Designing a minibinder against a Legionella coiled-coil protein

The site on this Legionella coiled-coil protein posed a problem of mixed chemistry. Its largely helical surface interleaved nonpolar side chains with lysines, an arginine and acidic residues, so a binder had to cover the greasy patches while leaving the charges among them a partner or access to water. All structures described here, and every gain, loss or lack of change in binding, were estimated by computation and not measured.

The target, possibly a single domain of the protein, had this sequence: MDTNIELNAMNPSESRSNEEIGTTDEVVNATSEDVYKYQKISLLIPKLITTIEQIEMLDQNTEMNIELKKSRKRLASIVIDNTSPNAEDIKEFTDSLSSALYGLSTGMSLIDMRGMIPEKKNRAVDLFADISLIQEDIVKLAS

The starting binder, a helical design of 70 residues, had this one: SQEEIARALKKYKEKRQVFNYYDNKVDEYRETGASEEFVKEFMENEDGPFVKARKADYEARQAYIEALEQ

Backbone model:
Amino acid sequence: MDTNIELNAMNPSESRSNEEIGTTDEVVNATSEDVYKYQKISLLIPKLITTIEQIEMLDQNTEMNIELKKSRKRLASIVIDNTSPNAEDIKEFTDSLSSALYGLSTGMSLIDMRGMIPEKKNRAVDLFADISLIQEDIVKLAS
Amino acid sequence: SQEEIARALKKYKEKRQVFNYYDNKVDEYRETGASEEFVKEFMENEDGPFVKARKADYEARQAYIEALEQ
Repeated sequence: MDTNIELNAMNPSESRSNEEIGTTDEVVNATSEDVYKYQKISLLIPKLITTIEQIEMLDQNTEMNIELKKSRKRLASIVIDNTSPNAEDIKEFTDSLSSALYGLSTGMSLIDMRGMIPEKKNRAVDLFADISLIQEDIVKLAS
Repeated sequence: SQEEIARALKKYKEKRQVFNYYDNKVDEYRETGASEEFVKEFMENEDGPFVKARKADYEARQAYIEALEQ
């Protein structure tokens, strides 16, 4: 009778060392600090989306905005409501965010403000600064 | 409250899904050869579904951000 096996599997107090690396089917817990960091970064993602969208609205020139739109869509697809992420959830979050931020940097470098009237140009400069500050905050939180 | 945050997030996700549908329509129009003037009118029509969905998504997203910051 294998009831003891089931009771051992239900024992939540048993901890495992990091030396169990390589077990493919086991869920690896994230640390409380990693969970806290990525929850804080998740708050910043909607703010990035808002700022990117405001840049797209200044000049709806599709060719200049292609990379910004891709970055906004990547950011919008990131899961931000996971209150108990495991290590794989955090890795997927980090990889998706890194890809989106790389695309965002590319998209911002492609924006040509020379065709904008002064009011739009001033607004674009302010929005670029806002994005840079949010990106710095994300990098600091992730470090 | 966590209930308020959950409600705001649910509403934001719902509005985001609607906006994504119309934003993807823009991509489809371009891929199938629609003129840039047609696409621009679709995206700028204040009474059309694109602008309405964009505004609803923006408002729900801001409400979610505000709920989180309380």

In the starting model, binder helix 1 ran along the target's Thr62, Lys69, Arg72, Lys73, Ala76 and Asp81. Helix 3 lay mainly against the target's stretch from Leu43 to Met57. Each variant was made from, and compared with, the parent sequence, meaning the best design at that point. Changes always refer to binder positions.

With R61W/Q62E/L68Y, all in helix 3, predicted binding worsened. In the parent, binder Arg61 had rested on the target's Pro46 and Ile49, hydrogen-bonded to Thr50 and formed a salt bridge with Glu53. Binder Gln62 had also bonded to Thr50, and Leu68 had covered target Leu43. The variant could not be placed reliably on the target, so its contacts were unknown. Tryptophan cannot replace arginine's charge, which was a plausible cost, but the three changes could not be separated.

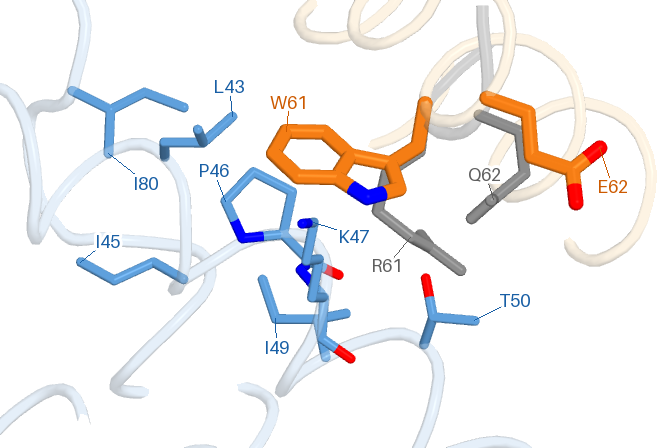
R61W and Q62E laid onto the parent's pose near target Pro46, Ile49, Thr50 and Glu53, with old side chains gray, new ones orange and target residues blue. In every panel, a dashed line is a polar contact in that particular model; only those that persist from model to model count as bonds in the text.

R30Y, in helix 1, was expected to weaken binding. Binder Arg30 had both leaned on and hydrogen-bonded to target Thr62. Tyrosine can in principle do both, but its rigid ring holds the hydroxyl in a fixed place, whereas arginine can bend toward a partner. No dependable binding arrangement emerged to show whether that was the trouble.

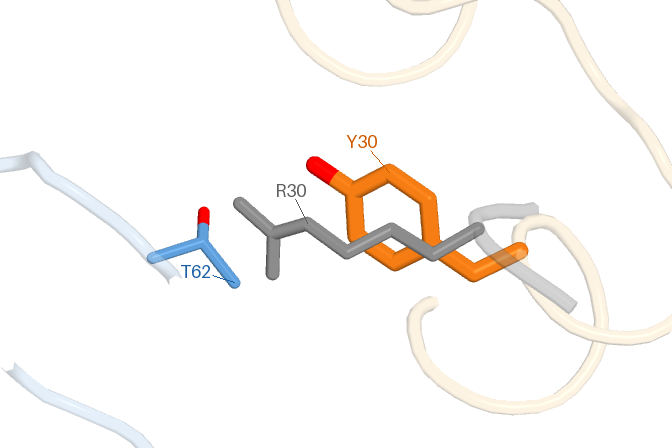
R30Y beside target Thr62.

The binder was next modified through D23Y, and its computed affinity fell sharply. Asp23, in helix 1, had formed salt bridges with the target's Lys69 and Arg72, and had also met Lys69 through packing and a backbone hydrogen bond. The variant's position on the target was uncertain. A small carboxylate suits a pair of positive side chains, and a bulky neutral ring probably gave up that attraction.

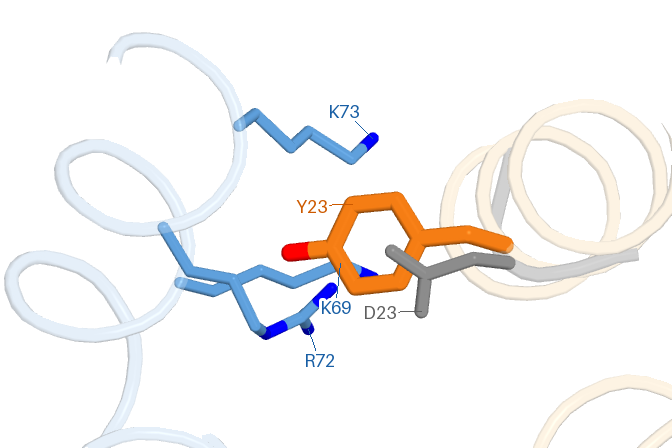
D23Y laid onto the parent's pose, with target Lys69, Arg72 and Lys73.

Carrying R54Y, the binder was predicted to bind much less readily. Arg54, in helix 3, had lain against the target's Glu53 and Met57, and the tyrosine variant gave no trustworthy model of the complex. Although no salt bridge was seen, arginine may have suited this spot by offering a flexible hydrocarbon stem to the methionine and a positive charge near the glutamate.

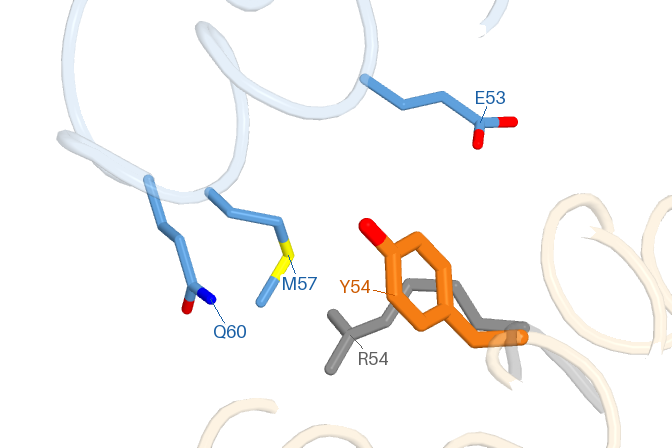
R54Y with target Glu53, Met57 and Gln60.

N20D/R30F/A63E came out as affinity-enhancing in the prediction, and became the parent sequence. Binder Phe30 still packed against target Thr62, though without arginine's hydrogen bond, while binder positions 20 and 63 had no lasting contact before or after. The hydrogen bond was evidently dispensable in this combination. Phenylalanine may have fitted where tyrosine did not because it has no hydroxyl to accommodate, or the added acids may have complemented the target's basic residues from a distance. No variant isolated either effect.

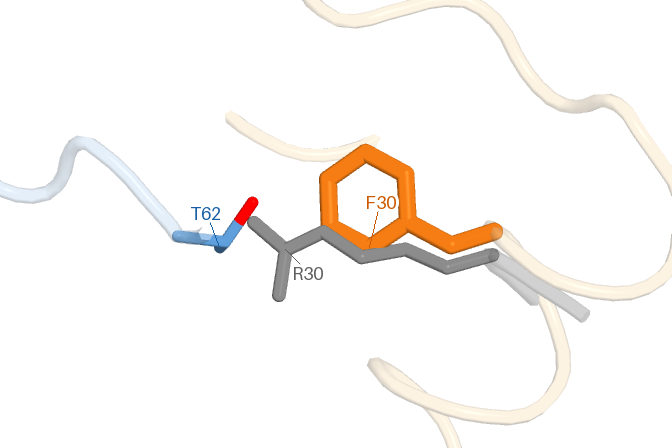
R30F next to target Thr62.

For K13I, modelled binding moved downward. Lys13, in helix 1, had formed a salt bridge with target Asp81, and the isoleucine found no consistent contact. The likely cost was an ion pair lost with nothing gained in exchange.

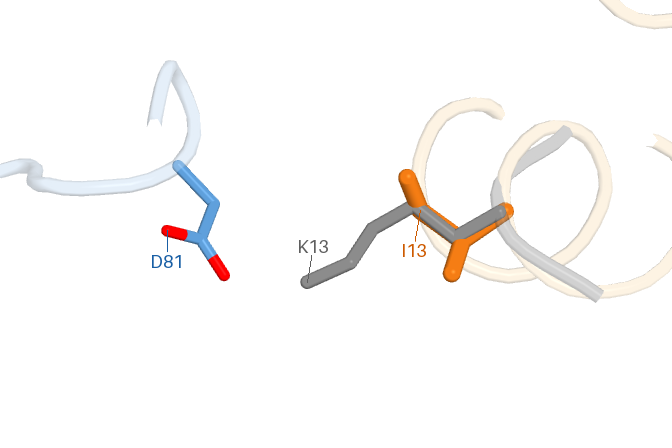
K13I and target Asp81.

With V39I, in helix 2, predicted binding improved, and the change was carried forward. Valine had made no regular contact, and isoleucine only grazed target Thr62. More happened elsewhere: binder Asp27 now packed against target Lys69, Phe30 against target Glu63, and Met43 against target Gln60. The extra methylene group may have acted indirectly, adjusting how the binder's helices sat against each other and the target.

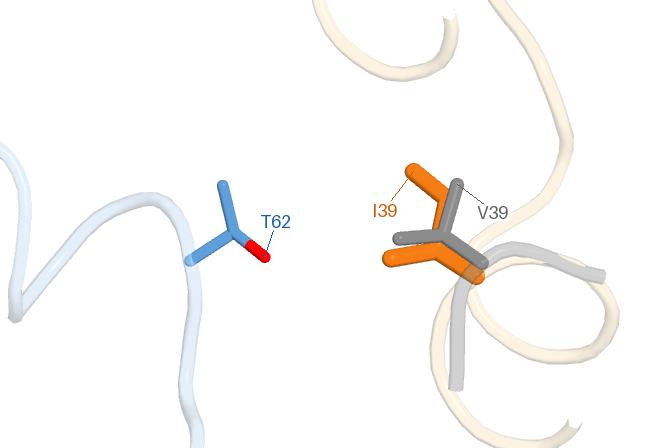
V39I near target Thr62.

R16Y was expected to strengthen binding greatly, and it too entered the parent sequence. Arg16, in helix 1, had touched target Ala76 and hydrogen-bonded to its backbone. Tyrosine dropped that bond but covered both Ala76 and Ile80, a nonpolar patch well suited to a flat ring, which probably explained the gain.

Other contacts shifted with it. Binder Lys13 gave up its salt bridge to target Asp81 and settled on Ile80, and binder Glu69 reached target Leu43. Binder Leu9 left Asp81, while Asp27 lost its packing against target Lys69 but kept the salt bridge.

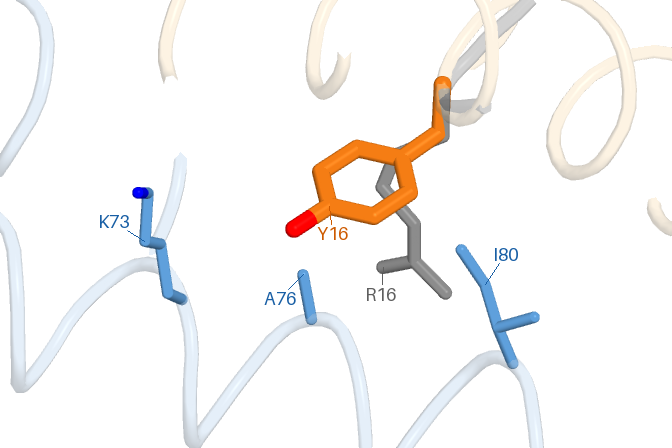
R16Y, with the old binder laid onto the new pose, beside target Lys73, Ala76 and Ile80.

R61Q was then introduced, and computed affinity dropped steeply. Binder Gln61 kept the hydrogen bond to target Thr50 but lost the salt bridge to Glu53 and the packing on Pro46 and Ile49. As a lone change, it showed that the hydrogen bond was not enough. The position appeared to need arginine's reach, its charge or both.

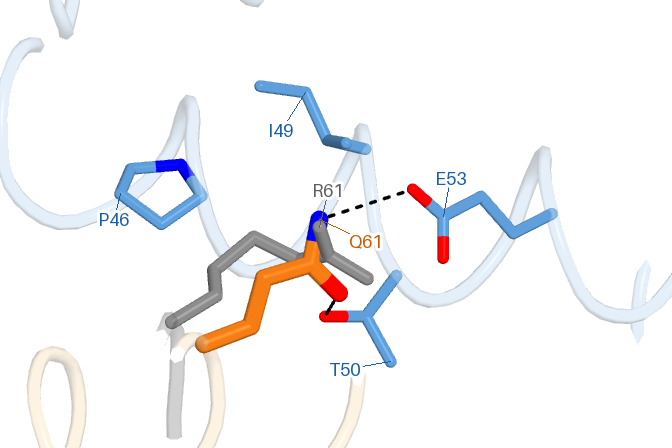
R61Q among target Pro46, Ile49, Thr50 and Glu53.

Bearing L9V, the binder was predicted to bind about as before, and the parent was retained. Leu9, early in helix 1, by now rested on target Thr83, and the shorter valine made no persistent contact. This touch at the rim of the site seemed to be worth little.

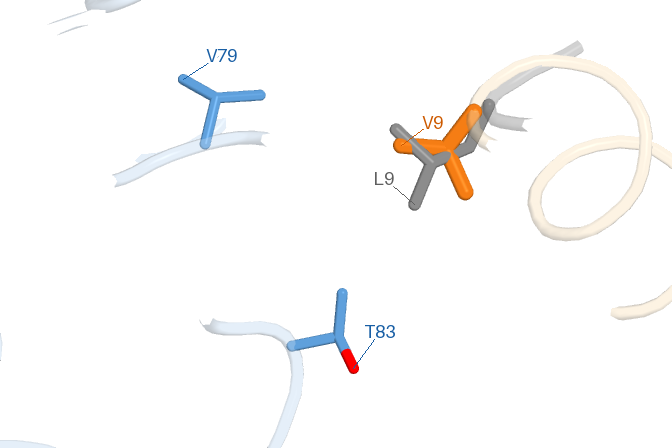
L9V with target Val79 and Thr83.

Y22N/Y64I/E69D was computed to be strongly affinity-reducing. In helix 3, binder Tyr64 had covered the target's Pro46 and Val79, and Glu69 had touched Leu43 and paired with Lys47. Binder Tyr22 had no stable target contact, although it may have supported the fold. The variant could not be positioned with confidence. Losing the broad ring at position 64 was a reasonable suspect, but the blame could not be assigned to one change.

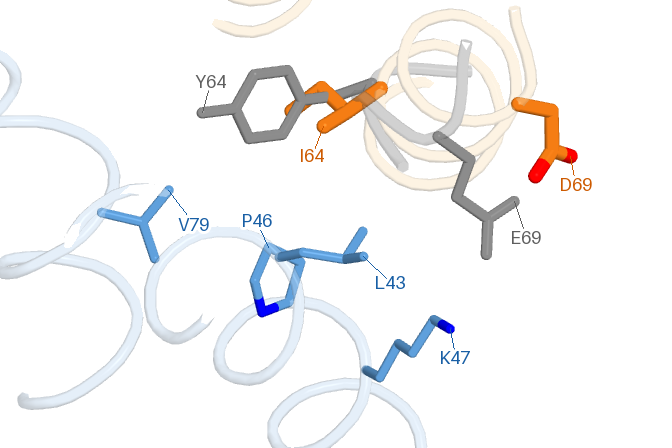
Y64I and E69D laid onto the parent's pose, with target Leu43, Pro46, Lys47 and Val79.

For K13A, modelled binding showed no clear shift, and the change was not kept. Binder Ala13 packed against target Ile80 just as lysine had. This was consistent with the earlier K13I result, because that variant had removed a salt bridge to Asp81 that this parent no longer made. The value of the lysine apparently depended on how the helix sat.

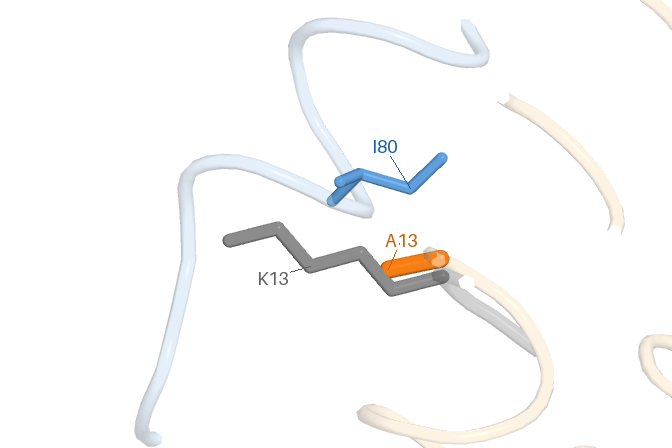
K13A against target Ile80.

With Y16D/V18Y/Q62E, predicted binding worsened markedly. Binder Asp16 only brushed target Ala76 and no longer covered Ile80. Position 18 stayed without a lasting contact, and binder Glu62 kept the hydrogen bond to target Thr50. Elsewhere, binder Asp20 replaced Asp27 as the salt-bridge partner of target Lys73, and Leu9 gained the target's Ile80 and Asp81. Binder Phe30 came off target Glu63, and binder Glu69 came off Leu43. Putting a small charged group over a nonpolar patch was the likeliest cause, in line with R16Y, though Y16D was never tried alone.

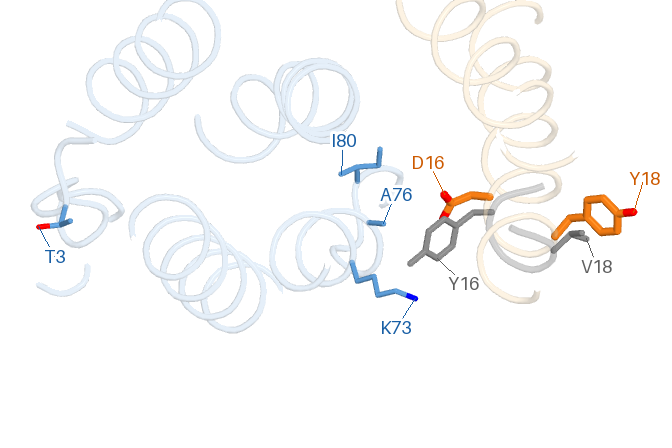
Y16D and V18Y with target Thr3, Lys73, Ala76 and Ile80.

Q17E/Q62E/E69K was expected to leave binding essentially unchanged, so the parent stood. Binder position 17 made no regular contact either way, and Glu62 had only a faint contact with target Thr50 in place of the hydrogen bond. Binder Lys69 still packed on target Leu43 but now set a positive charge beside Lys47, where there had been a salt bridge. Unless the changes offset one another, neither polar contact mattered much, and Q62E was unlikely to have been the main cause of the earlier losses that included it.

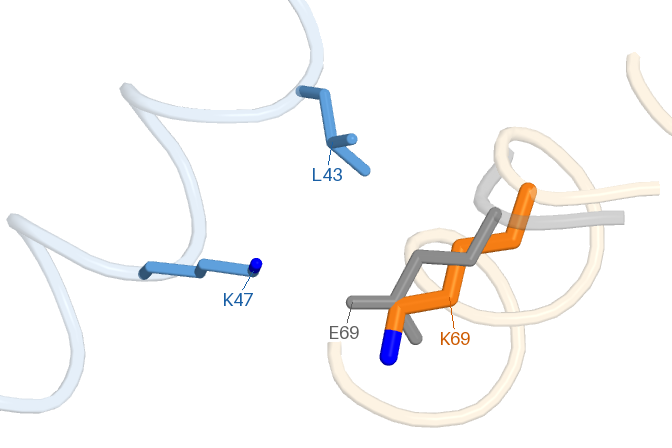
E69K beside target Leu43 and Lys47.

The binder was altered through Y21R, and its computed affinity held roughly steady. Neither side chain at this helix 1 position engaged the target consistently, which probably explained why trading a ring for a charge made so little difference. The parent kept its tyrosine.

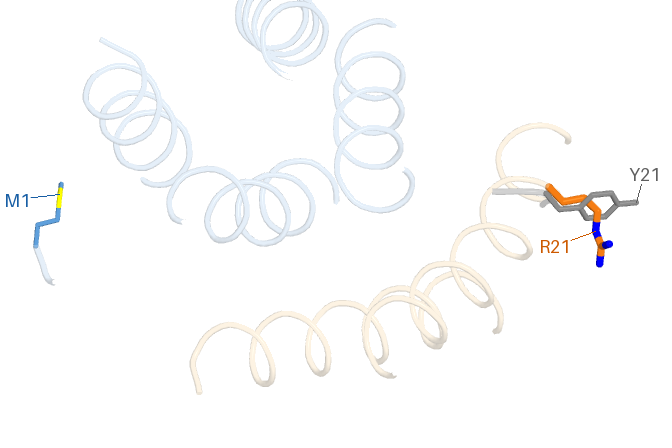
Y21R and target Met1.

With V18T in place, the binder was predicted to bind much as it had, and the change was set aside. Threonine is close to valine in shape, with a hydroxyl in place of a methyl, and neither made a lasting target contact from this helix 1 position.

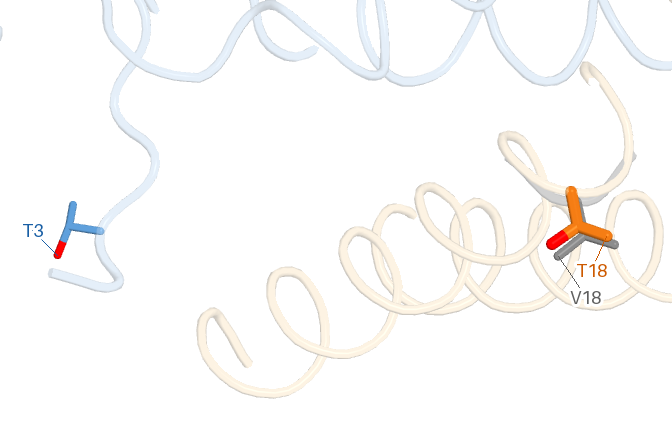
V18T and target Thr3.

E44L was affinity-neutral by computation and was not adopted. Binder Glu44, in helix 2, had just skimmed target Gln60, and leucine packed against it more fully. The closer contact brought no evident benefit, perhaps because a polar loop residue offers little nonpolar surface to bury.

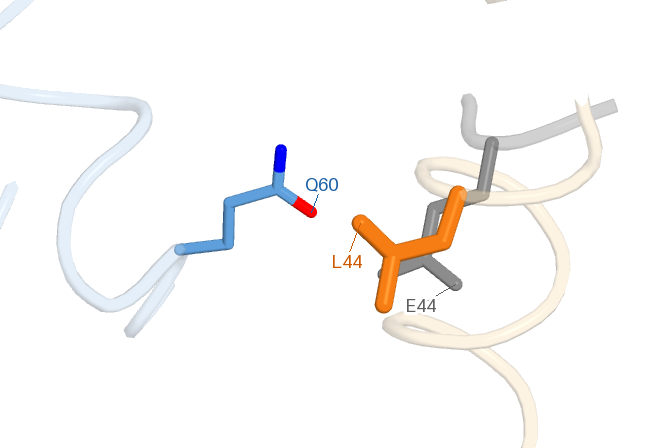
E44L next to target Gln60.

For E69Q, modelled binding moved neither up nor down appreciably, and the parent remained. Binder Gln69 kept the packing on target Leu43 and lost the salt bridge to Lys47. Together with the variant containing E69K, this suggested that the ion pair added little, as is common when charges remain exposed to water.

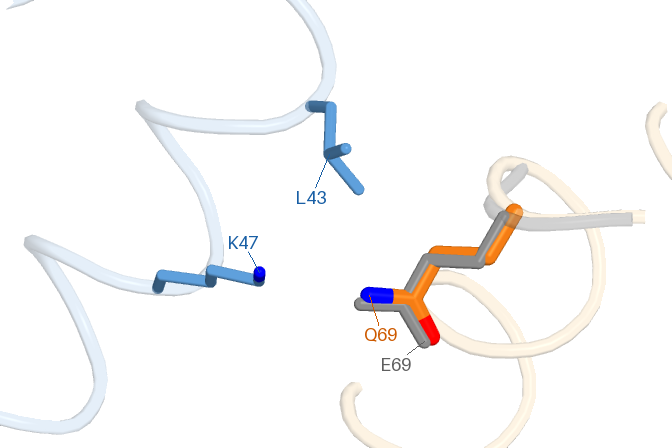
E69Q with target Leu43 and Lys47.

The best design overall carried R16Y/N20D/R30F/V39I/A63E. It was predicted to bind far better than the starting design, and its interface was modelled with confidence.

Its sequence was: SQEEIARALKKYKEKYQVFDYYDNKVDEYFETGASEEFIKEFMENEDGPFVKARKADYEARQEYIEALEQ

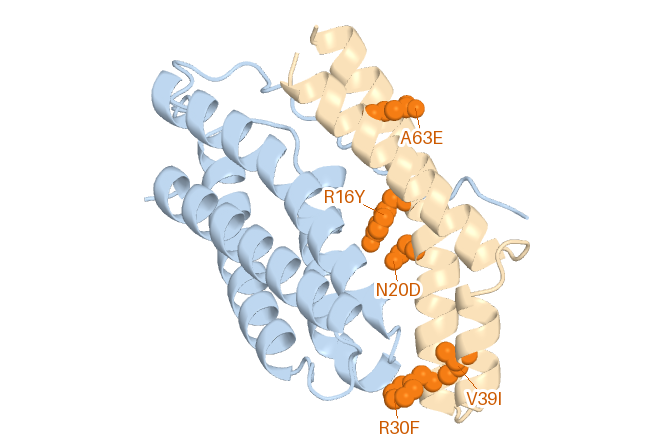
The whole final complex, with the target pale blue, the binder pale orange and the side chains that differ from the start shown as orange spheres.

Taken together, the predictions favored a binder that laid rings on the target's nonpolar patches and matched its central charges. On binder helix 1, that meant an aromatic Tyr16 over the target's Ala76 and Ile80, and a small acidic Asp23 between the target's Lys69 and Arg72. Binder Asp27 paired with the target's Lys69 and Lys73, though it was never varied. Phe30 lay on the target's Thr62, Glu63 and Ile66, but was only tested alongside N20D/A63E. In helix 2, isoleucine was preferred to valine at position 39.

On binder helix 3, the predictions favored long, positive side chains: Arg54 against the target's Glu53 and Met57, and Arg61 spanning Pro46, Ile49, Thr50 and Glu53. Binder Tyr64, over the target's Pro46 and Val79, looked worth keeping on less direct evidence. Binder positions 9, 18, 21, 44 and 69 tolerated the single changes tried, as did position 13 once Tyr16 was present, and extra packing or charge pairing at these margins counted for little. The changes to avoid, by these predictions, were tyrosine at 23, 30 or 54, a shorter neutral side chain at 61, removal of Lys13 while it still paired with target Asp81, and probably an acid at 16.